# A two-helix minibinder on a PilZ domain

A tryptophan, the largest of the side chains, lay on a strand at the binding site of our target, a PilZ domain-containing protein from Sphingomonas. Across it sat a 63-residue minibinder with two helices.

The target: MNTHRGPVADAGKDRLDRRYSNRTAMSLPAVLITSLADEHPAIIQNVSTLGFKLRSEYRVTVGRFLSLNIPGLTAYSGWVAWSYLDQFGLDVANAIPEPVIEHIIAMALQASEGVHHEVKRRNLGI

The starting binder: DPYPPRMLRAMRAKAEAGARYLRAGDLRAALESLLDLGKLLVAYRGFRREERRERRRRGLPPQ

Predicted complex (target, then binder):
């Protein structure tokens, strides 16, 4: 194994449920739609009740209003709150309910799990 | 009405960008900026309505 890390710091049992998802890049494809109806691909890297963190080759400025279309879900509208390099934060017009956030995270995990599971199955000869 | 200060900054930034585009004669960019600003204003008013509803559910006074 080519990953060399020091010992994992002991986390109390009551903190184990926070160690995984917020630290791991979420990677869920989506489409940005501008006020002039131009479309640009993007990758969702994080989601919260307040909005999304996104990565895209599309260059944005603060105040750009965008609709975010996630395949299989309704679109979310918001505006660019900050941008840095190929990443930006999209603040949403309406707070995202926690059950919806959990669904989006599950979608991202399923996409990642499917690819990872396929590779593992091949390597094991199953 | 404290939230979000980022919305108000975004509206100011968009208005300033729109003015720059218009002075430069870039009418498409100016139009997009105007549409963005209009949508930001609608979103801001929607946010304030939802905030008032949440305060009522918690028994807090309106702001």
């Amino acid at each position: 194994m080519n990953t060399h890390r020091g010992p994992v710091a002991d986390a109390g049992k009551d903190r184990l449920d926070r160690r995984y998802s917020n630290r791991t890049a979420m990677s869920l494809p989506a489409v940005l739609i501008t006020s002039l109806a131009d479309e640009h691909p993007a990758i969702i890297q994080n989601v919260s009740t307040l909005g999304f963190k996104l990565r895209s080759e599309y260059r944005v400025t603060v105040g750009r209003f965008l609709s975010l279309n996630i395949p299989g879900l309704t679109a979310y509208s918001g505006w660019v709150a900050w941008s840095y390099l190929d990443q930006f934060g999209l603040d949403v017009a309406n707070a995202i309910p926690e059950p919806v956030i959990e669904h989006i995270i599950a979608m991202a995990l399923q996409a990642s799990e499917g690819v990872h599971h396929e590779v593992k199955r091949r390597n094991l000869g199953i | 009405d404290p939230y979000p200060p980022r919305m108000l900054r975004a509206m100011r930034a968009k208005a300033e960008a729109g003015a720059r585009y218009l002075r430069a004669g870039d009418l498409r960019a100016a139009l997009e900026s105007l549409l963005d600003l209009g949508k930001l204003l609608v979103a801001y008013r929607g946010f304030r309505r939802e905030e008032r509803r949440e305060r009522r559910r918690r028994g807090l006074p309106p702001q």

All structures and effects here came from comparing predictions, and none was measured. Each step changed the binder, working from the best design so far, and only improvements were carried forward.

## The middle and far end of helix 2

We began with D36W. The aspartate had hydrogen-bonded to target S35, rested against F65 and formed a salt bridge with R64. The variant was predicted to bind far less tightly than the start. No reliable pose emerged, but a bulky, neutral ring probably suited this polar spot poorly.

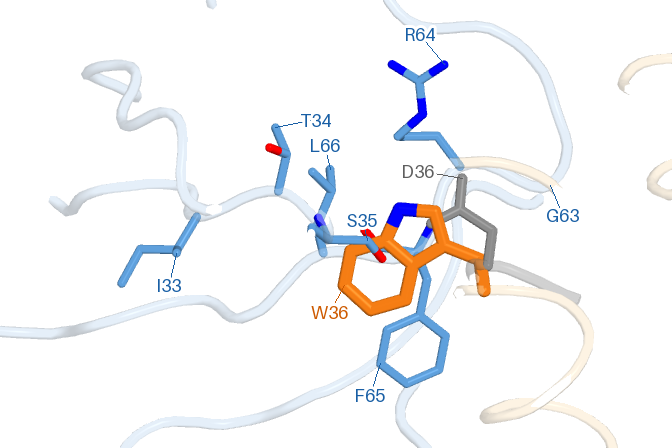
D36W laid onto the earlier pose near target S35, R64 and F65, with the old side chain gray, the new one orange and target residues blue. Dashes in these pictures mark polar contacts in a single prediction; the text follows the consensus of the predictions, so the two can differ.

Next, P5R/E50R changed two residues with no steady target contact. The prediction flagged a large possible affinity gain, and this became the best design so far. Binder R5 made no lasting contact, while R50 hydrogen-bonded to target N94 and the backbone of A93. Either change could have been responsible.

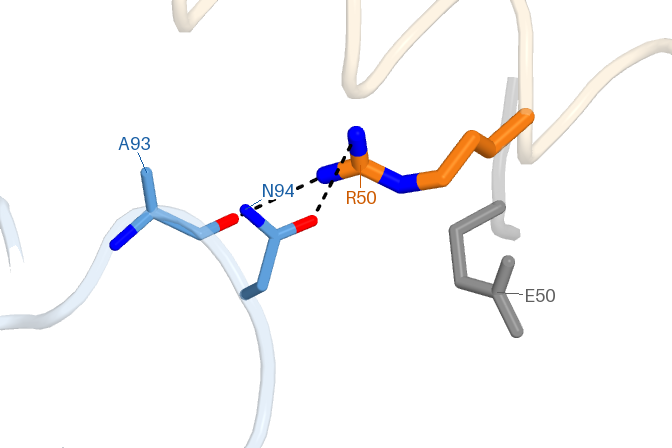
E50R beside target A93 and N94.

In R28N/L40I, the arginine had touched target L36 and paired with D38, while the leucine had covered target G63, F65 and W79. Against the best design so far, the variant lost heavily on predicted affinity. Binder N28 only grazed L36, and I40 missed F65. The lost salt bridge, the reduced packing or both may have mattered.

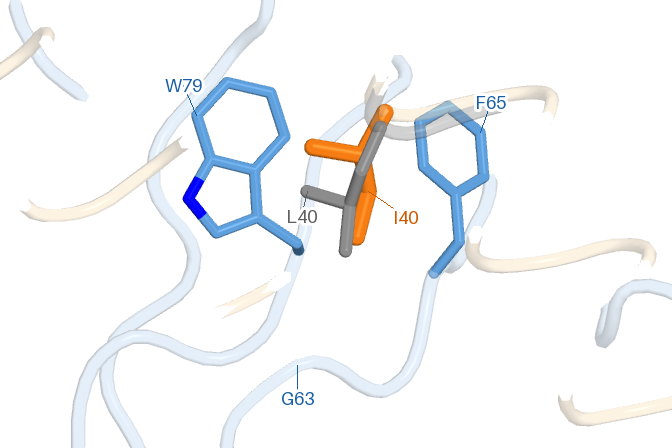
L40I among target G63, F65 and W79.

## Along the target's strands

R6H replaced a helix 1 arginine that formed a salt bridge with target D91. The modelled complex was less tight than with the best design so far. The histidine merely brushed target R15, L16 and R19. Shorter and mostly neutral, it presumably could not sustain the charge pair.

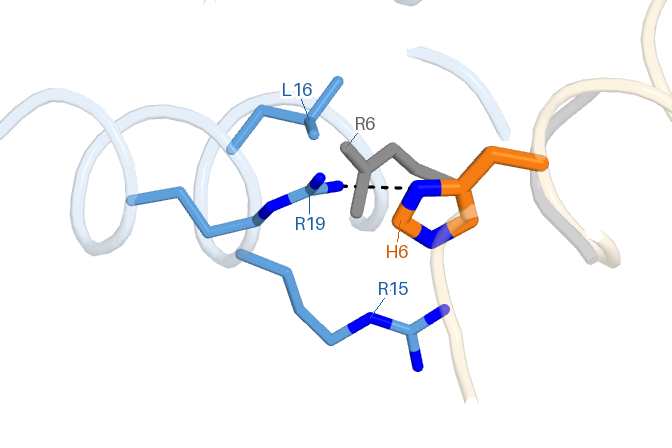
R6H near target R15, L16 and R19, with the old binder laid onto the new pose.

L40T/R50F altered both the leucine on the target's aromatic rings and the arginine reaching target A93 and N94. It drew a flag for a large predicted loss of affinity. The binder could not be placed with confidence. A small, polar threonine might cover those rings poorly, though its effect was not isolated.

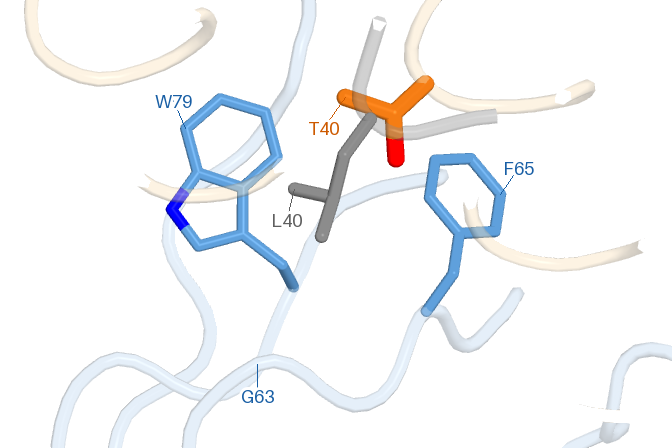
L40T with target G63, F65 and W79.

K14L replaced a lysine lying against target G63, near the like charge of R64. The variant lost to the best design so far on computed affinity. Leucine still touched G63, but binder R50 lost its bond to target A93. Perhaps the branched side chain nudged the binder enough to outweigh any relief from repulsion.

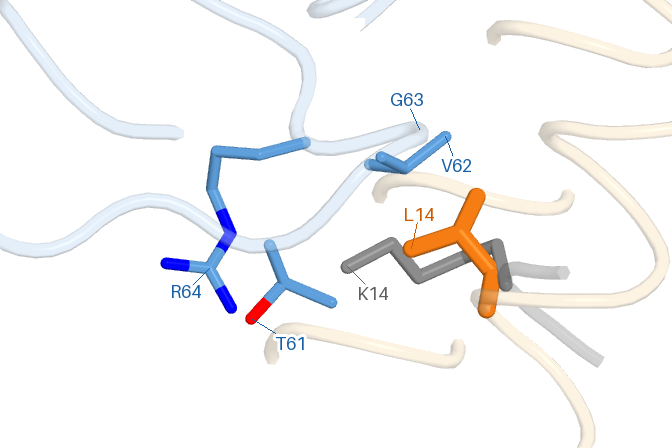
K14L beside target V62, G63 and R64.

## Around target S35, G63 and F65

K39L changed a lysine that hydrogen-bonded to target S35 and leaned on F65. This complex was predicted to be far weaker than with the best design so far. Leucine touched both residues without the hydrogen bond. Binder L35 gained contact with target L36, while binder R50 lost its bond to A93. The position seemed to need more than a greasy surface.

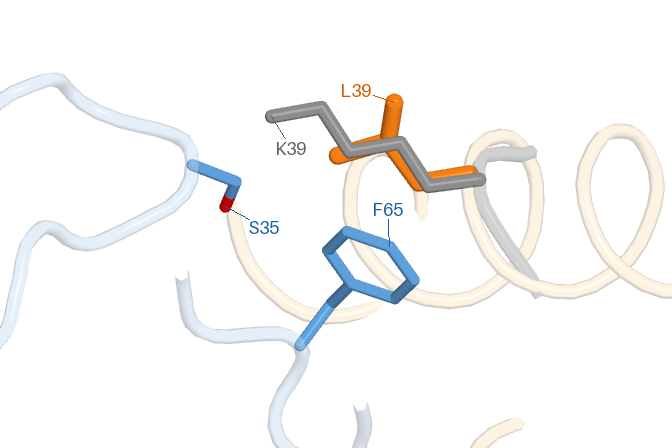
K39L with target S35 and F65.

K39I replaced the same lysine on target S35 and F65. Here the model flagged a large possible drop in affinity and gave no trustworthy pose. Like leucine, isoleucine lacks lysine's reach and charged tip, a plausible shared cause.

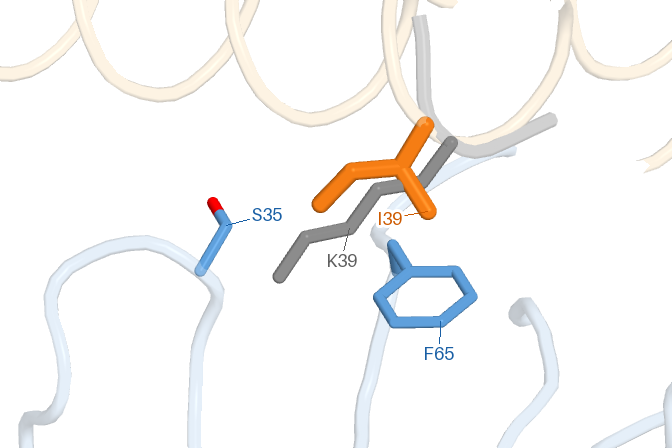
K39I with target S35 and F65.

K14L/V42E combined the change beside target G63 with one at a valine that had no steady contact. Against the best design so far, it lost by a wide margin on predicted affinity. Binder L14 still met G63, and E42 found no partner. Binder K39 lost its bond to target S35, and L40 its contact with target F65, suggesting a shift in how helix 2 sat.

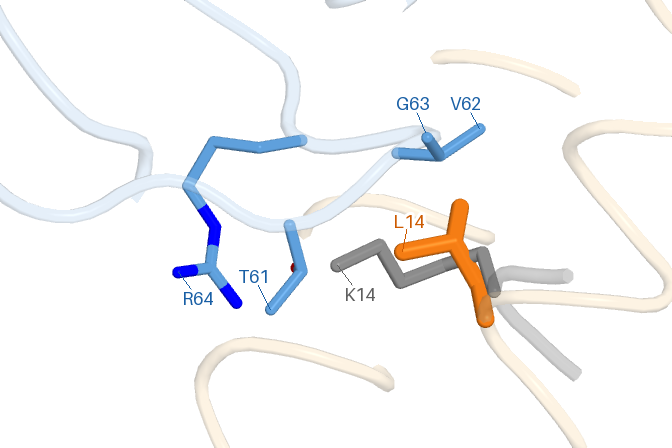
K14L, from K14L/V42E, near target G63 and R64.

D36T returned to the aspartate that engaged target S35 and R64, and by now also the backbone of F65. The variant was expected to bind far less tightly than the best design so far. Its pose was uncertain. Threonine and tryptophan differ greatly in size, so the missing carboxylate was the likelier common explanation.

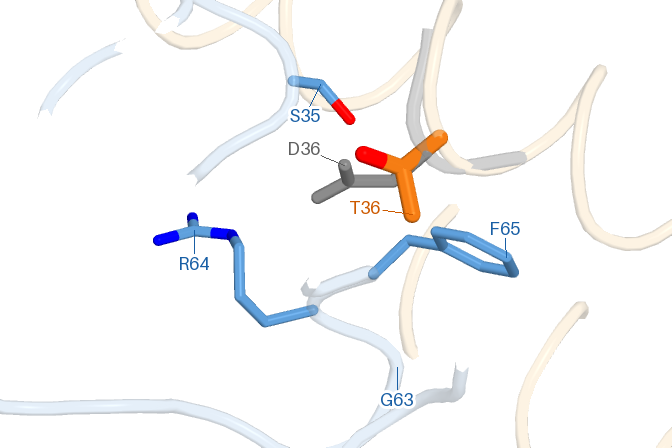
D36T laid onto the earlier pose, with target S35, R64 and F65.

L35K changed a leucine resting on target S35. The prediction flagged a possible affinity loss. Lysine touched both S35 and L36 of the target, so contacts alone did not explain it. Placing a charge against a hydrophobic side chain may have been costly.

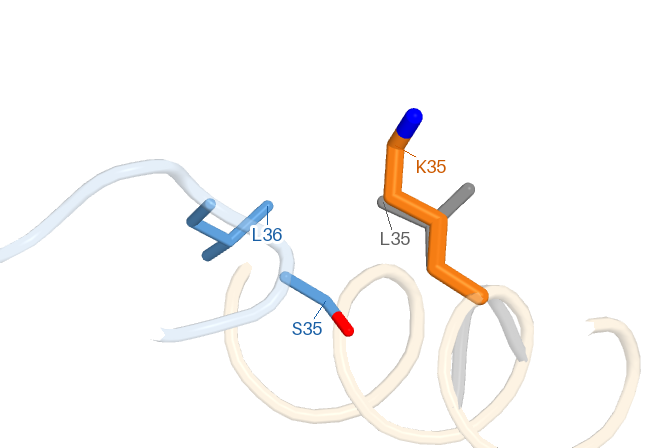
L35K beside target S35 and L36.

K39I/R50L replaced the lysine on target S35 and F65 and the arginine on target A93 and N94. It fell far behind the best design so far on modelled affinity, with no dependable pose. K39I alone had done likewise, so this said little about R50L.

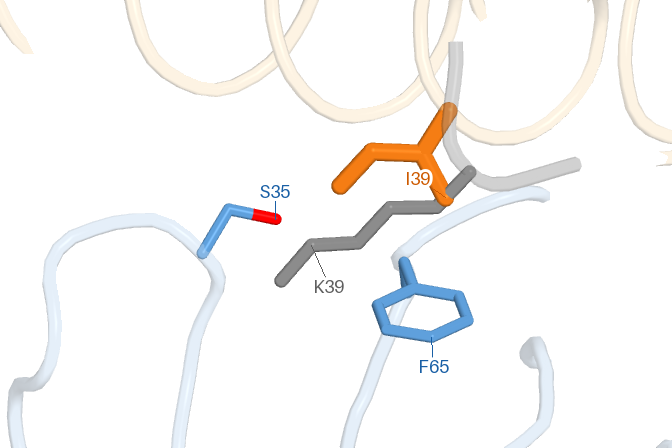
K39I, from K39I/R50L, with target S35 and F65.

D36N/L40A changed the aspartate paired with target R64 and the leucine over target G63, F65 and W79. The computed complex was far weaker than with the best design so far, and its geometry was unresolved. Asparagine removed a charge and alanine removed hydrophobic bulk, and either might have sufficed.

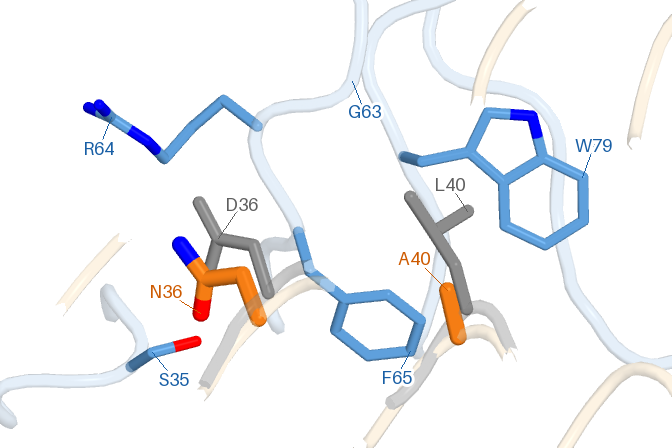
D36N/L40A laid onto the earlier pose, with target S35, R64, F65 and W79.

## The rim of the interface

K14A revisited the lysine against target G63 and near R64. The model flagged a possible affinity gain, making this the best design so far. Alanine kept the G63 contact. Since leucine had also removed the charge yet fared worse, easing repulsion apparently paid off only with a small side chain.

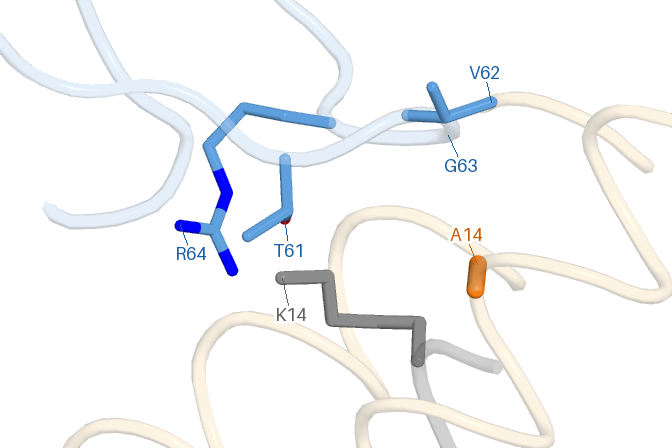
K14A beside target V62, G63 and R64.

R50A trimmed the arginine bonded to target A93 and N94. Against the best design so far, it roughly tied on predicted affinity and was not kept. Alanine made no steady contact, so those bonds looked dispensable. The earlier gain from P5R/E50R may instead have come from P5R or from removing the glutamate.

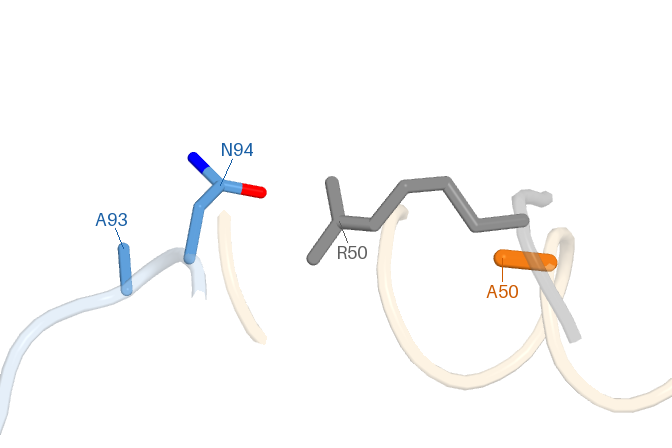
R50A with target A93 and N94.

E32V replaced a glutamate that touched target L36 and formed a salt bridge with R64. The variant was predicted to bind about as tightly as the best design so far, and the glutamate stayed. Valine touched both residues and binder L35 reached L36, perhaps offsetting the lost salt bridge. Binder K39 also lost its bond to target S35, so that bond alone probably did not explain the lysine's value.

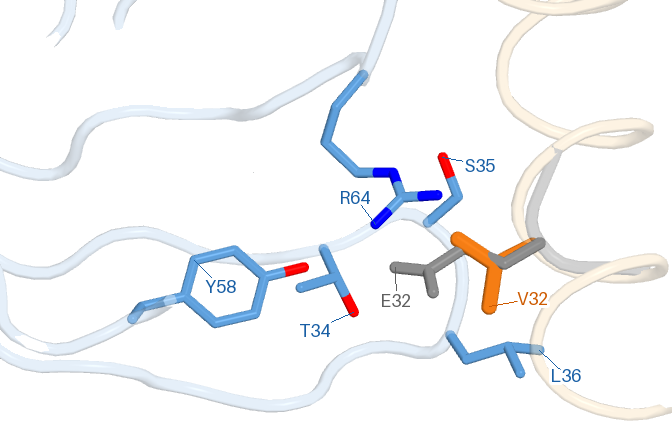
E32V near target S35, L36, Y58 and R64.

P4E changed a proline early in helix 1 that had no steady target contact. The variant won on predicted affinity and became the best design so far. Glutamate made no lasting contact either, but binder R9 gained a hydrogen bond to the backbone of target A81, and binder L40 gained contact with target G63. The effect was presumably indirect, through how the helix settled.

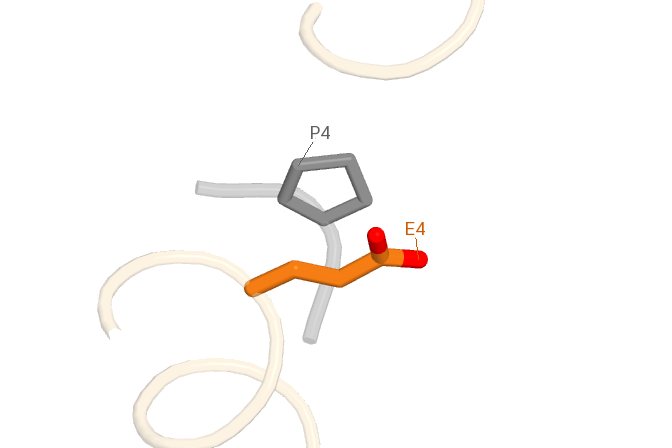
P4E, with no target residue close enough to be drawn.

## The whole interface

The best design overall carried P4E/P5R/K14A/E50R and was predicted to bind far more tightly than the start.

Its sequence: DPYERRMLRAMRAAAEAGARYLRAGDLRAALESLLDLGKLLVAYRGFRRRERRERRRRGLPPQ

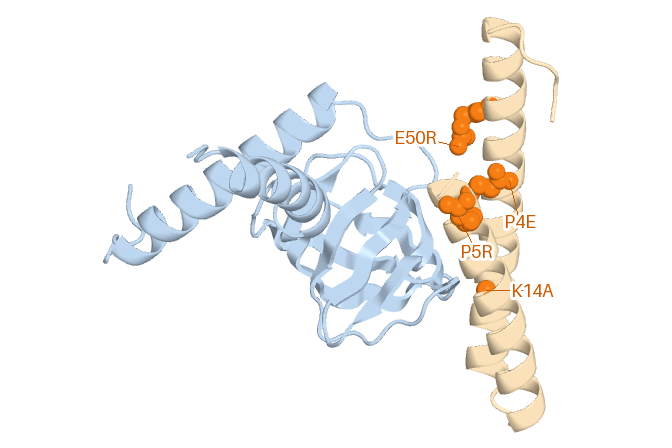
The final complex, with the target pale blue, the binder pale orange and side chains that differ from the start as orange spheres.

So what did this target want? On binder helix 2, the predictions most clearly favored aspartate at 36, facing target S35, R64 and F65, and lysine at 39, reaching S35 across F65. Leucine was preferred to lysine at 35. Binder L40 on the aromatic rings and R28 opposite target D38 also looked worth keeping, though neither was changed alone.

On helix 1, the predictions favored arginine at 6 for target D91, a small, neutral residue at 14 against target G63, and glutamate over proline at 4. Binder Y3, M7 and A10 covered the target's tryptophan, W79, but went untested. Binder position 32 tolerated valine, and 50 tolerated alanine. The choices to avoid, by these predictions, were giving up the charge at 6 or 36, putting leucine at 14, and placing a branched hydrophobic residue at 39.